Antibody variants against a Pseudomonas rhodanese domain-containing protein

The target is a rhodanese domain-containing protein from Pseudomonas: MPPIFLALSFFSVAATAAEVDQQAAVAALEKPQAVLIGIDTRETFADSALPDTRHLSLEDVTTKVPEVAPDKNTPIVLYAASARRSSIAQDSLTALGYRQVINGGSYYGLKKALQQDEAQN

The starting antibody Fv is: VH: EVQLVESGGGLVQPGGSLKLSCAASGFTVSDSPMNWVRQAPGKGLEWVARIEIFQDIIDTYYADSVKDRFTISRDDSKNTAYLQMNNLKTEDTAVYYCARLGLFPYTYFDYWGQGTLVTVSS VL: QTVVTQEPSLTVSPGGTVTLTCGSSTGAIRTGQTANWVQQKPGQAPRGLIGSTSYRISGTPARFSGSLLGGKAALTLSGVQPEDEAEYYCLLVRVSYTVFGGGTKLTVL

Backbone model:
């Protein structure tokens, strides 16, 4: 039995939410209501954040996310200094019932993807 | 209190060079992206350059109109940002402002200097 | 490349309400974009008013509010005062560049 096929079905719904997807992150940020959240971006690298970042600590993300995205259908794009932290935050918000939690990965990875998108329009 | 003070403007001939300074007080320049914005006489605001840092990596960005002629830099020991302007053209004549881009809690230009005038003419 | 479009001029009576708009050539301005508004009075340096579409910068009077309106950023002045006569610039902050609109000259009379 190929567990890979079952993982792809799961991947199309839940597995995409558990791994970095820079193309989905860029696409989600084109939606009018999307929110860009930086995890530990205030504490880790002071003022070196992507434009229009909402800053939440990994410790507080589940308790404070309603302040920046009260509607659980809000597209949320996450990033952090490393993809590991953004993945932890993604799992936490998905477990909290947020339906569109996209993992943008690391600061530089998402920054590069956004720069490439800006070069096309 | 946060203050930005530009200096180094003046009269220069086409093809010449100038270096502008933006001395900051009330915050550390390494903690915020710093920008240069210019305004030609009677015209609107035009973004020129930005410098930012992340984990000791410095990134710089330029408007197409000044790319390869202007260099933005900073000296953290003097809490000062700079704009080195080479191969100046008459269309570079403007008041040059430095401005801080605040990134917390949201993104905004919060502090501006009073400007320094650069005149490029024969 | 991105062009930011604003009304060249608008007129409002003291105490009136006016809305300035800001459009982007790349499409609708969204909540997650960094639309900013700055005020510049004659002979003065620019002053930041609004960031991230609706965030009122410290010191911005409450009569100024930022929002989205039909895919454009909007700056609404309610209860306009004579000292609000100024030029208002919209700008968008992107990862690799920033772009200013042409500015709106607001006349209060």
């Amino acid at each position: 039995m190929p567990p890979i096929f079952l993982a792809l079905s799961f991947f199309s719904v839940a597995a995409t939410a558990a791994e970095v997807d820079q193309q989905a992150a860029v696409a989600a940020l084109e939606k009018p209501q999307a929110v860009l959240i930086g995890i530990d971006t205030r504490e880790t690298f002071a003022d070196s954040a992507l434009p229009d970042t909402r800053h939440l600590s990994l410790e507080d993300v589940t308790t404070k996310v309603p302040e920046v995205a009260p509607d659980k259908n809000t597209p949320i794009v996450l990033y952090a200094a490393s993809a590991r932290r953004s993945s932890i935050a993604q799992d936490s918000l998905t477990a909290l019932g947020y339906r569109q939690v996209i993992n943008g990965g690391s600061y530089y990875g998402l920054k590069k993807a956004l720069q490439q998108d800006e070069a096309q329009n | 209190e946060v203050q930005l003070v530009e200096s180094g403007g003046g009269l220069v001939q086409p093809g010449g060079s100038l270096k502008l300074s933006c001395a900051a007080s009330g915050f550390t320049v390494s903690d915020s992206p710093m920008n240069w914005v210019r305004q030609a006489p009677g015209k609107g605001l035009e973004w020129v350059a930005r410098i930012e840092i992340f984990q000791d990596i410095i990134d710089t960005y330029y408007a197409d109109s000044v790319k390869d002629r202007f260099t933005i830099s900073r000296d953290d020991s003097k809490n000062t940002a700079y704009l080195q302007m080479n191969n100046l053209k008459t269309e570079d004549t403007a008041v040059y402002y430095c401005a801080r881009l605040g990134l917390f809690p949201y993104t905004y230009f919060d502090y501006w200097g009073q400007g320094t005038l650069v005149t490029v003419s024969s | 490349q991105t062009v930011v479009t604003q009304e060249p001029s608008l007129t409002v009576s003291p105490g009136g309400t006016v809305t300035l708009t800001c459009g982007s050539s790349t499409g609708a301005i969204r909540t997650g974009q960094t639309a900013n508004w700055v005020q510049q009075k004659p002979g003065q340096a620019p002053r930041g008013l609004i960031g991230s579409t609706s965030y009122r910068i410290s010191g911005t009077p409450a009569r100024f509010s930022g929002s989205l309106l039909g895919g454009k950023a909007a700056l609404t002045l309610s209860g306009v005062q004579p000292e609000d006569e100024a030029e208002y610039y919209c700008l968008l902050v992107r990862v690799s560049y920033t772009v200013f609109g042409g500015g709106t000259k607001l006349t209060v009379l």

All structures and changes in binding described here are computed predictions, not measurements.

Trial 1, H:D59N, leaves predicted binding essentially unchanged. (H: and L: mark the antibody's heavy and light chains, each numbered sequentially; target residues have no prefix.) The aspartate forms a salt bridge with K111, whereas the neutral asparagine only grazes it. H:E52 also pairs with that lysine, which may cushion the loss. The starting design remains the current lead.

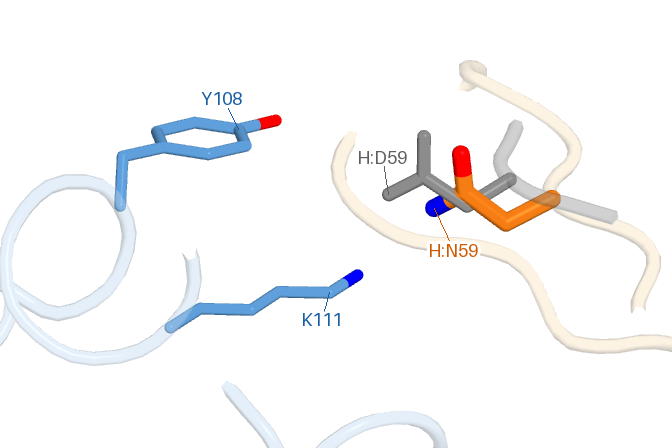
H:D59N beside Y108 and K111, with the old side chain gray, the new one orange and target residues blue. Here and below, any dashes link polar atoms that lie close in one sampled model; the text counts only contacts that most of the models share.

Trial 2, L:V95K, makes predicted binding far weaker. The valine nestles against P51, K111, L114 and Q115, and its backbone hydrogen-bonds to E118. The variant cannot be placed reliably, so its contacts are unknown, but a long, positive side chain plausibly suits neither the nonpolar surfaces nor nearby K111.

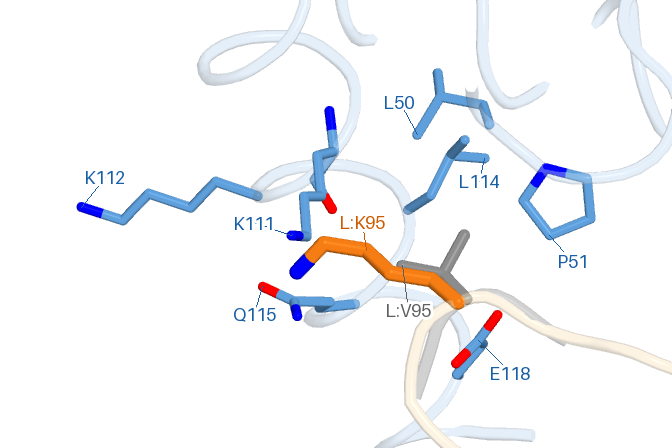
L:V95K overlaid on the earlier design's pose, near P51, K111, L114 and Q115.

In trial 3, H:L103R, predicted binding stays about the same. Leucine lies against D47, S48 and A49, with a backbone hydrogen bond to H55. Arginine instead touches D47 and P51 and hydrogen-bonds to D47 and the A49 backbone. The exchange appears roughly even, and the edit is not kept.

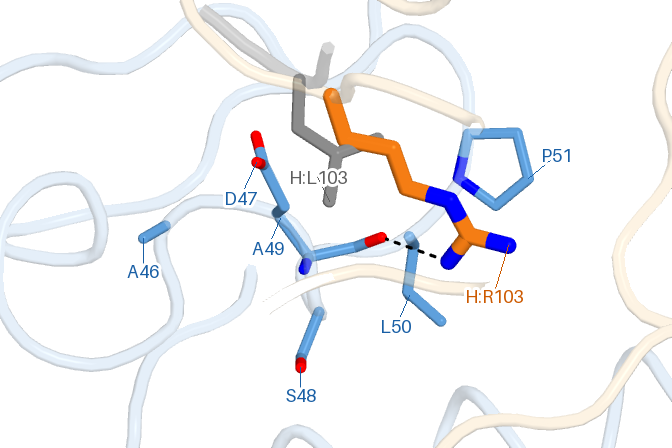
H:L103R with D47, S48, A49 and P51.

Trial 4, H:T107P, is expected to give a weaker binder. Threonine hydrogen-bonds to the backbone of D52, while proline, which has neither a hydroxyl nor an amide hydrogen, merely rests against that residue. The bond from H:L103 to H55 also disappears, suggesting that the rigid ring disturbs this stretch of CDR-H3.

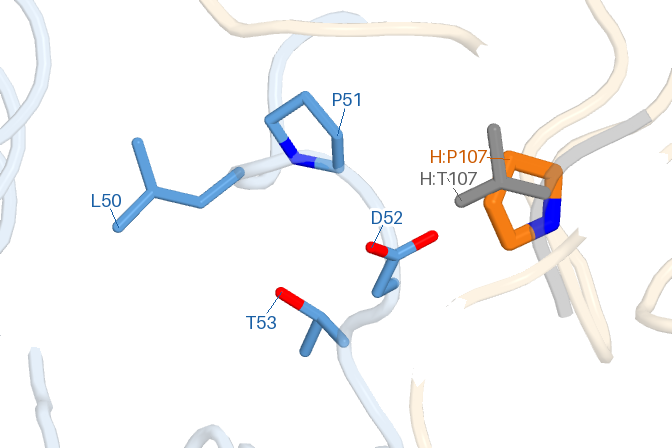
H:T107P near P51, D52 and T53.

Predicted binding holds steady in trial 5, L:Y97F. Both rings lean on E118, so the tyrosine hydroxyl seems to add little. The current lead is still the starting design.

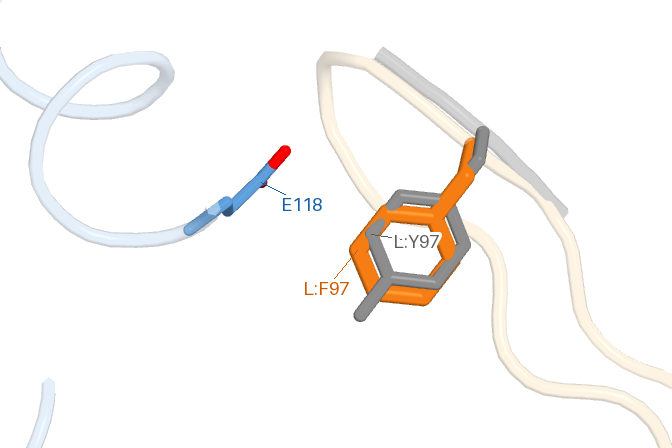
L:Y97F next to E118.

With H:L103T in trial 6, predicted binding is stronger. The smaller threonine gives up contact with D47 and S48 but retains A49 and the backbone hydrogen bond to H55. Elsewhere, the backbone of H:F54 gains a hydrogen bond to Y108. Less bulk may let neighboring loops settle differently, though the local contacts alone do not explain the gain. This variant becomes the current lead.

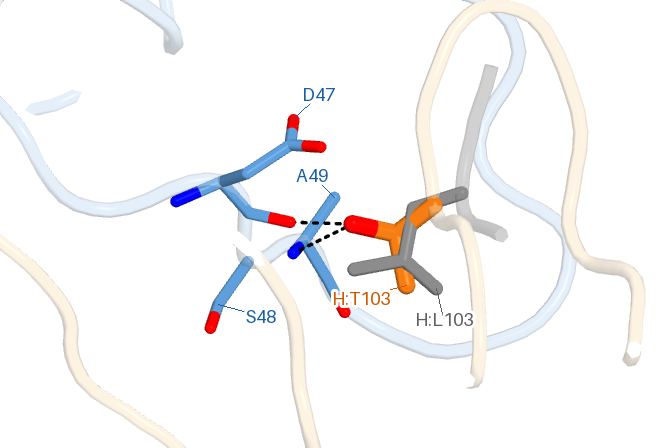
H:L103T alongside D47, S48 and A49.

Trial 7, L:V95E, sharply reduces predicted binding and is discarded. Glutamate makes a salt bridge with K111 but loses valine's contacts with P51 and Q115, and the bond from H:F54 to Y108 vanishes. Since both charges fare badly here, the site probably favors a compact nonpolar group. A salt bridge need not repay the cost of stripping water from a charge.

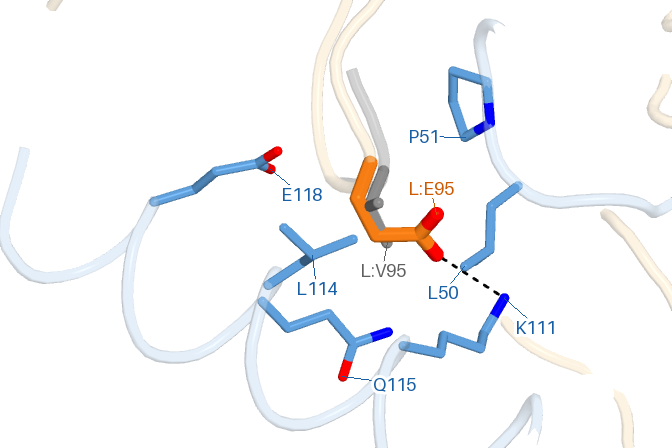
L:V95E among P51, K111, L114, Q115 and E118.

Trial 8 combines H:P105D + L:Y97N, and predicted binding is improved. The proline in CDR-H3 only skims T53 and H55, whereas aspartate forms a salt bridge with R54 and a hydrogen bond to the H55 backbone. Next door, H:Y106 gains a backbone bond with T53, and farther away L:R30 pairs with D117. L:N97 loses the tyrosine's contact with E118 and finds no lasting partner. The aspartate's chemistry looks favorable, but neither edit is tested alone, so the credit cannot be divided. Both enter the current lead.

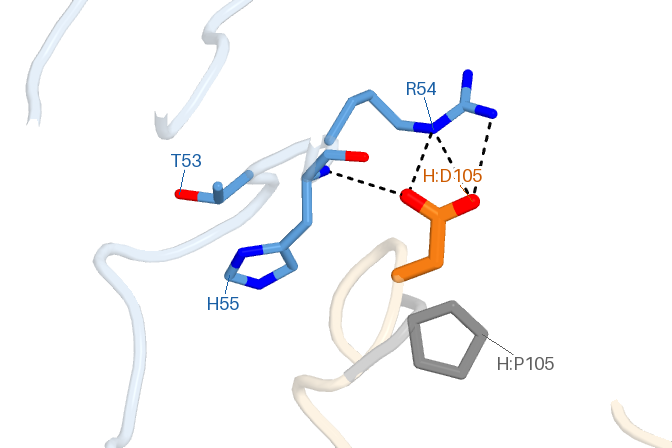
H:P105D with T53, R54 and H55.

The variant in trial 9, L:R94H, is expected to be a much weaker binder. Arginine lies along E118 and hydrogen-bonds to its backbone; the shorter, mostly neutral histidine keeps the contact without the bond. On the other chain, H:D105 loses its hold on R54 and H55, so the arginine may help position the antibody as a whole.

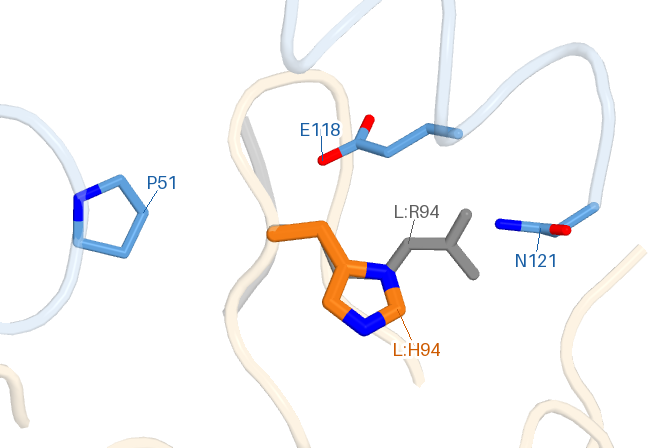
L:R94H near P51, E118 and N121.

Trial 10, L:T34S, strengthens predicted binding. In CDR-L1, threonine presses against D52 and hydrogen-bonds to it through both side chain and backbone. Serine keeps only the side-chain bond, and L:Q33 also loses a backbone bond to D52, but L:R94 gains a salt bridge with E118. Removing a methyl group may permit a useful shift while preserving the hydroxyl. The current lead takes on this edit.

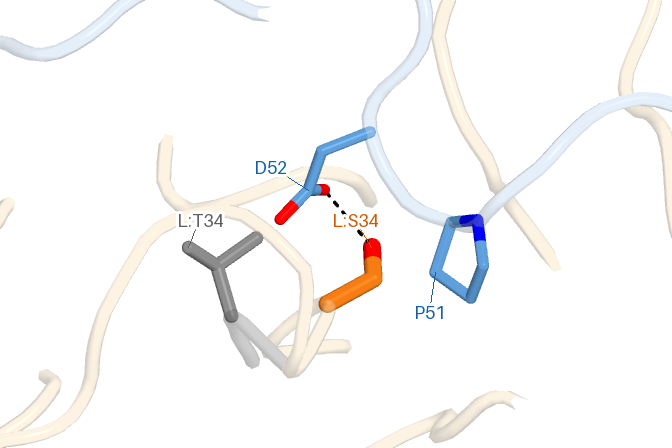
L:T34S beside P51 and D52.

H:I57V, in trial 11, makes little difference to predicted binding. Valine in this CDR-H2 position still reaches Y108, so isoleucine's extra carbon appears dispensable, even though H:F104 loses contact with F45. The current lead keeps isoleucine.

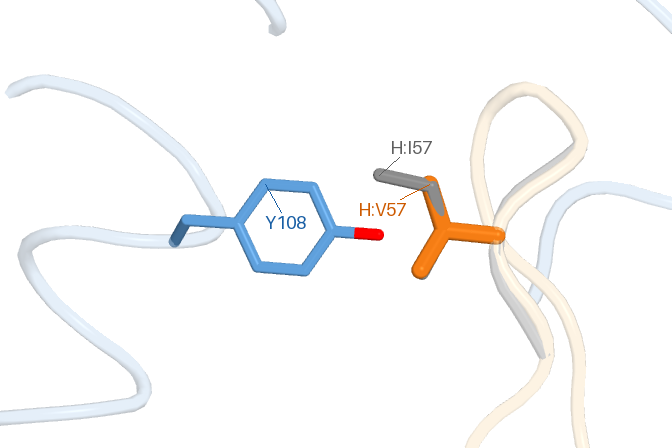
H:I57V next to Y108.

In trial 12, H:T103Q + L:S34F, predicted binding is reduced. Glutamine, like threonine in the current lead, hardly meets the target. Phenylalanine lies against D52 and R54 and bonds to D52 through its backbone, but lacks serine's hydroxyl. H:D105 also loses its close packing against R54. Crowding by the ring is one possible cause, although the two edits cannot be judged separately. Neither is kept.

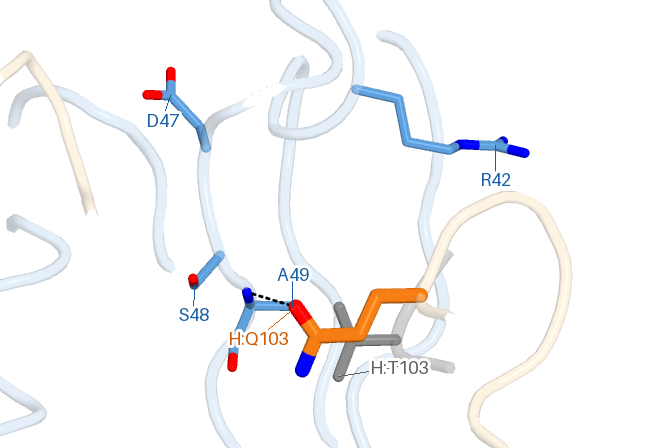
H:T103Q with R42, D47, S48 and A49.

Trial 13 pairs H:F54Y + H:F104L and leaves predicted binding about level. Tyrosine retains contact with D47, Y107 and Y108 but not T41 or A81. Leucine still meets R42, loses F45 and adds a backbone hydrogen bond to H55. Some contact with S48 is lost elsewhere. Both replacements seem to preserve enough packing, and the current lead stands.

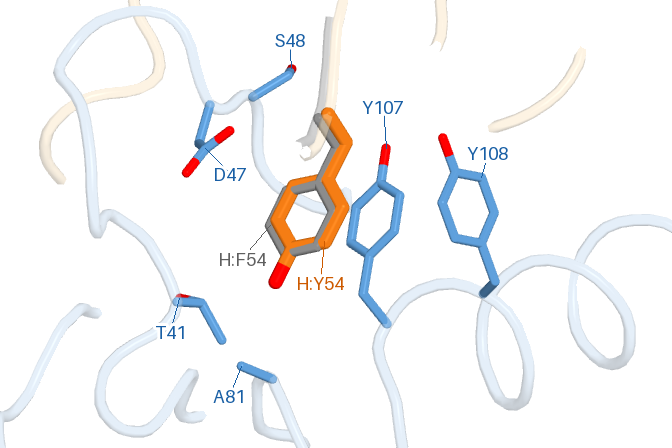
H:F54Y among T41, D47, A81, Y107 and Y108.

After L:R30N in trial 14, predicted binding is far weaker. This CDR-L1 arginine lies across L29 and E30 and forms a salt bridge with D117. Asparagine, short and uncharged, only brushes E30 and P32. Heavy-chain contacts rearrange too, including loss of the salt bridge between H:E52 and K111, which suggests that the arginine anchors more than its own loop.

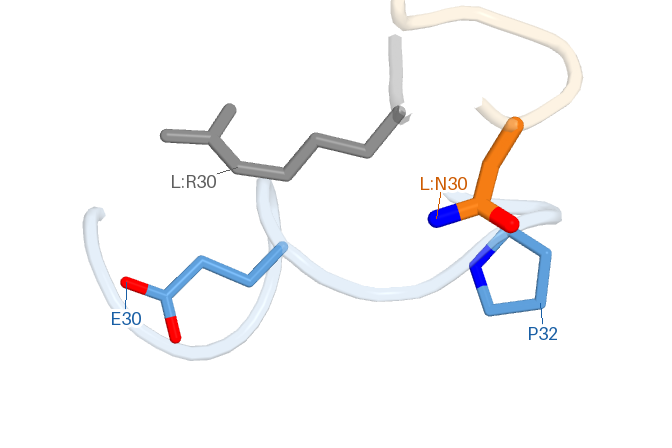
L:R30N near E30 and P32, with the old binder overlaid on the new pose.

Trial 15 tests H:F54Y alone, and predicted binding is effectively unchanged. Contacts with T41 and A81 again drop away, while the ring stays against D47, Y107 and Y108 and the backbone bond to Y108 persists. Either aromatic residue appears to serve, which implies that H:F104L is also roughly neutral alongside it. The edit is not carried forward.

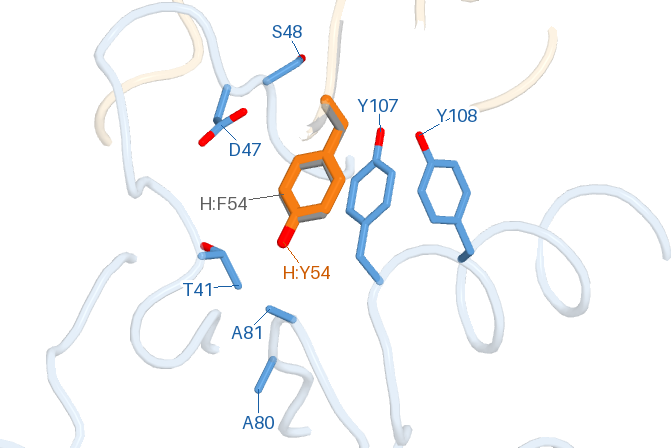
H:F54Y with T41, D47, S48, A81, Y107 and Y108.

The best design is that of trial 10, carrying H:L103T + H:P105D + L:T34S + L:Y97N, and it is expected to be a much stronger binder than the start. Its sequence is: VH: EVQLVESGGGLVQPGGSLKLSCAASGFTVSDSPMNWVRQAPGKGLEWVARIEIFQDIIDTYYADSVKDRFTISRDDSKNTAYLQMNNLKTEDTAVYYCARLGTFDYTYFDYWGQGTLVTVSS VL: QTVVTQEPSLTVSPGGTVTLTCGSSTGAIRTGQSANWVQQKPGQAPRGLIGSTSYRISGTPARFSGSLLGGKAALTLSGVQPEDEAEYYCLLVRVSNTVFGGGTKLTVL

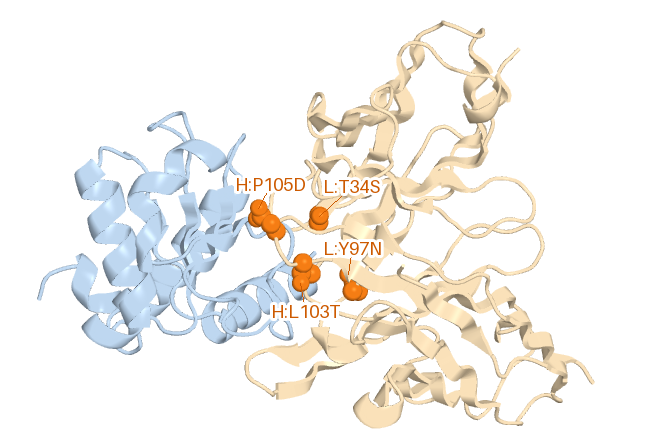
The final complex, with the target pale blue, the antibody pale orange and side chains that differ from the start as orange spheres.

Against this target, the predictions most clearly favor a compact nonpolar residue at L:V95, facing P51 and L114, and long, positive side chains at L:R30 and L:R94, reaching D117 and E118. Around D52 they favor small hydroxyl-bearing residues, L:S34 and H:T107. They prefer H:T103 to leucine or arginine, and support an acidic H:D105 opposite R54, at least together with L:N97.

There is more predicted latitude at H:F54 and H:I57, where similar aromatic and aliphatic side chains, respectively, maintain contact with Y108. The changes to avoid, by these predictions, are a charge at L:V95, shorter neutral replacements for either arginine, proline at H:T107 and, less certainly, a bulky ring at L:S34.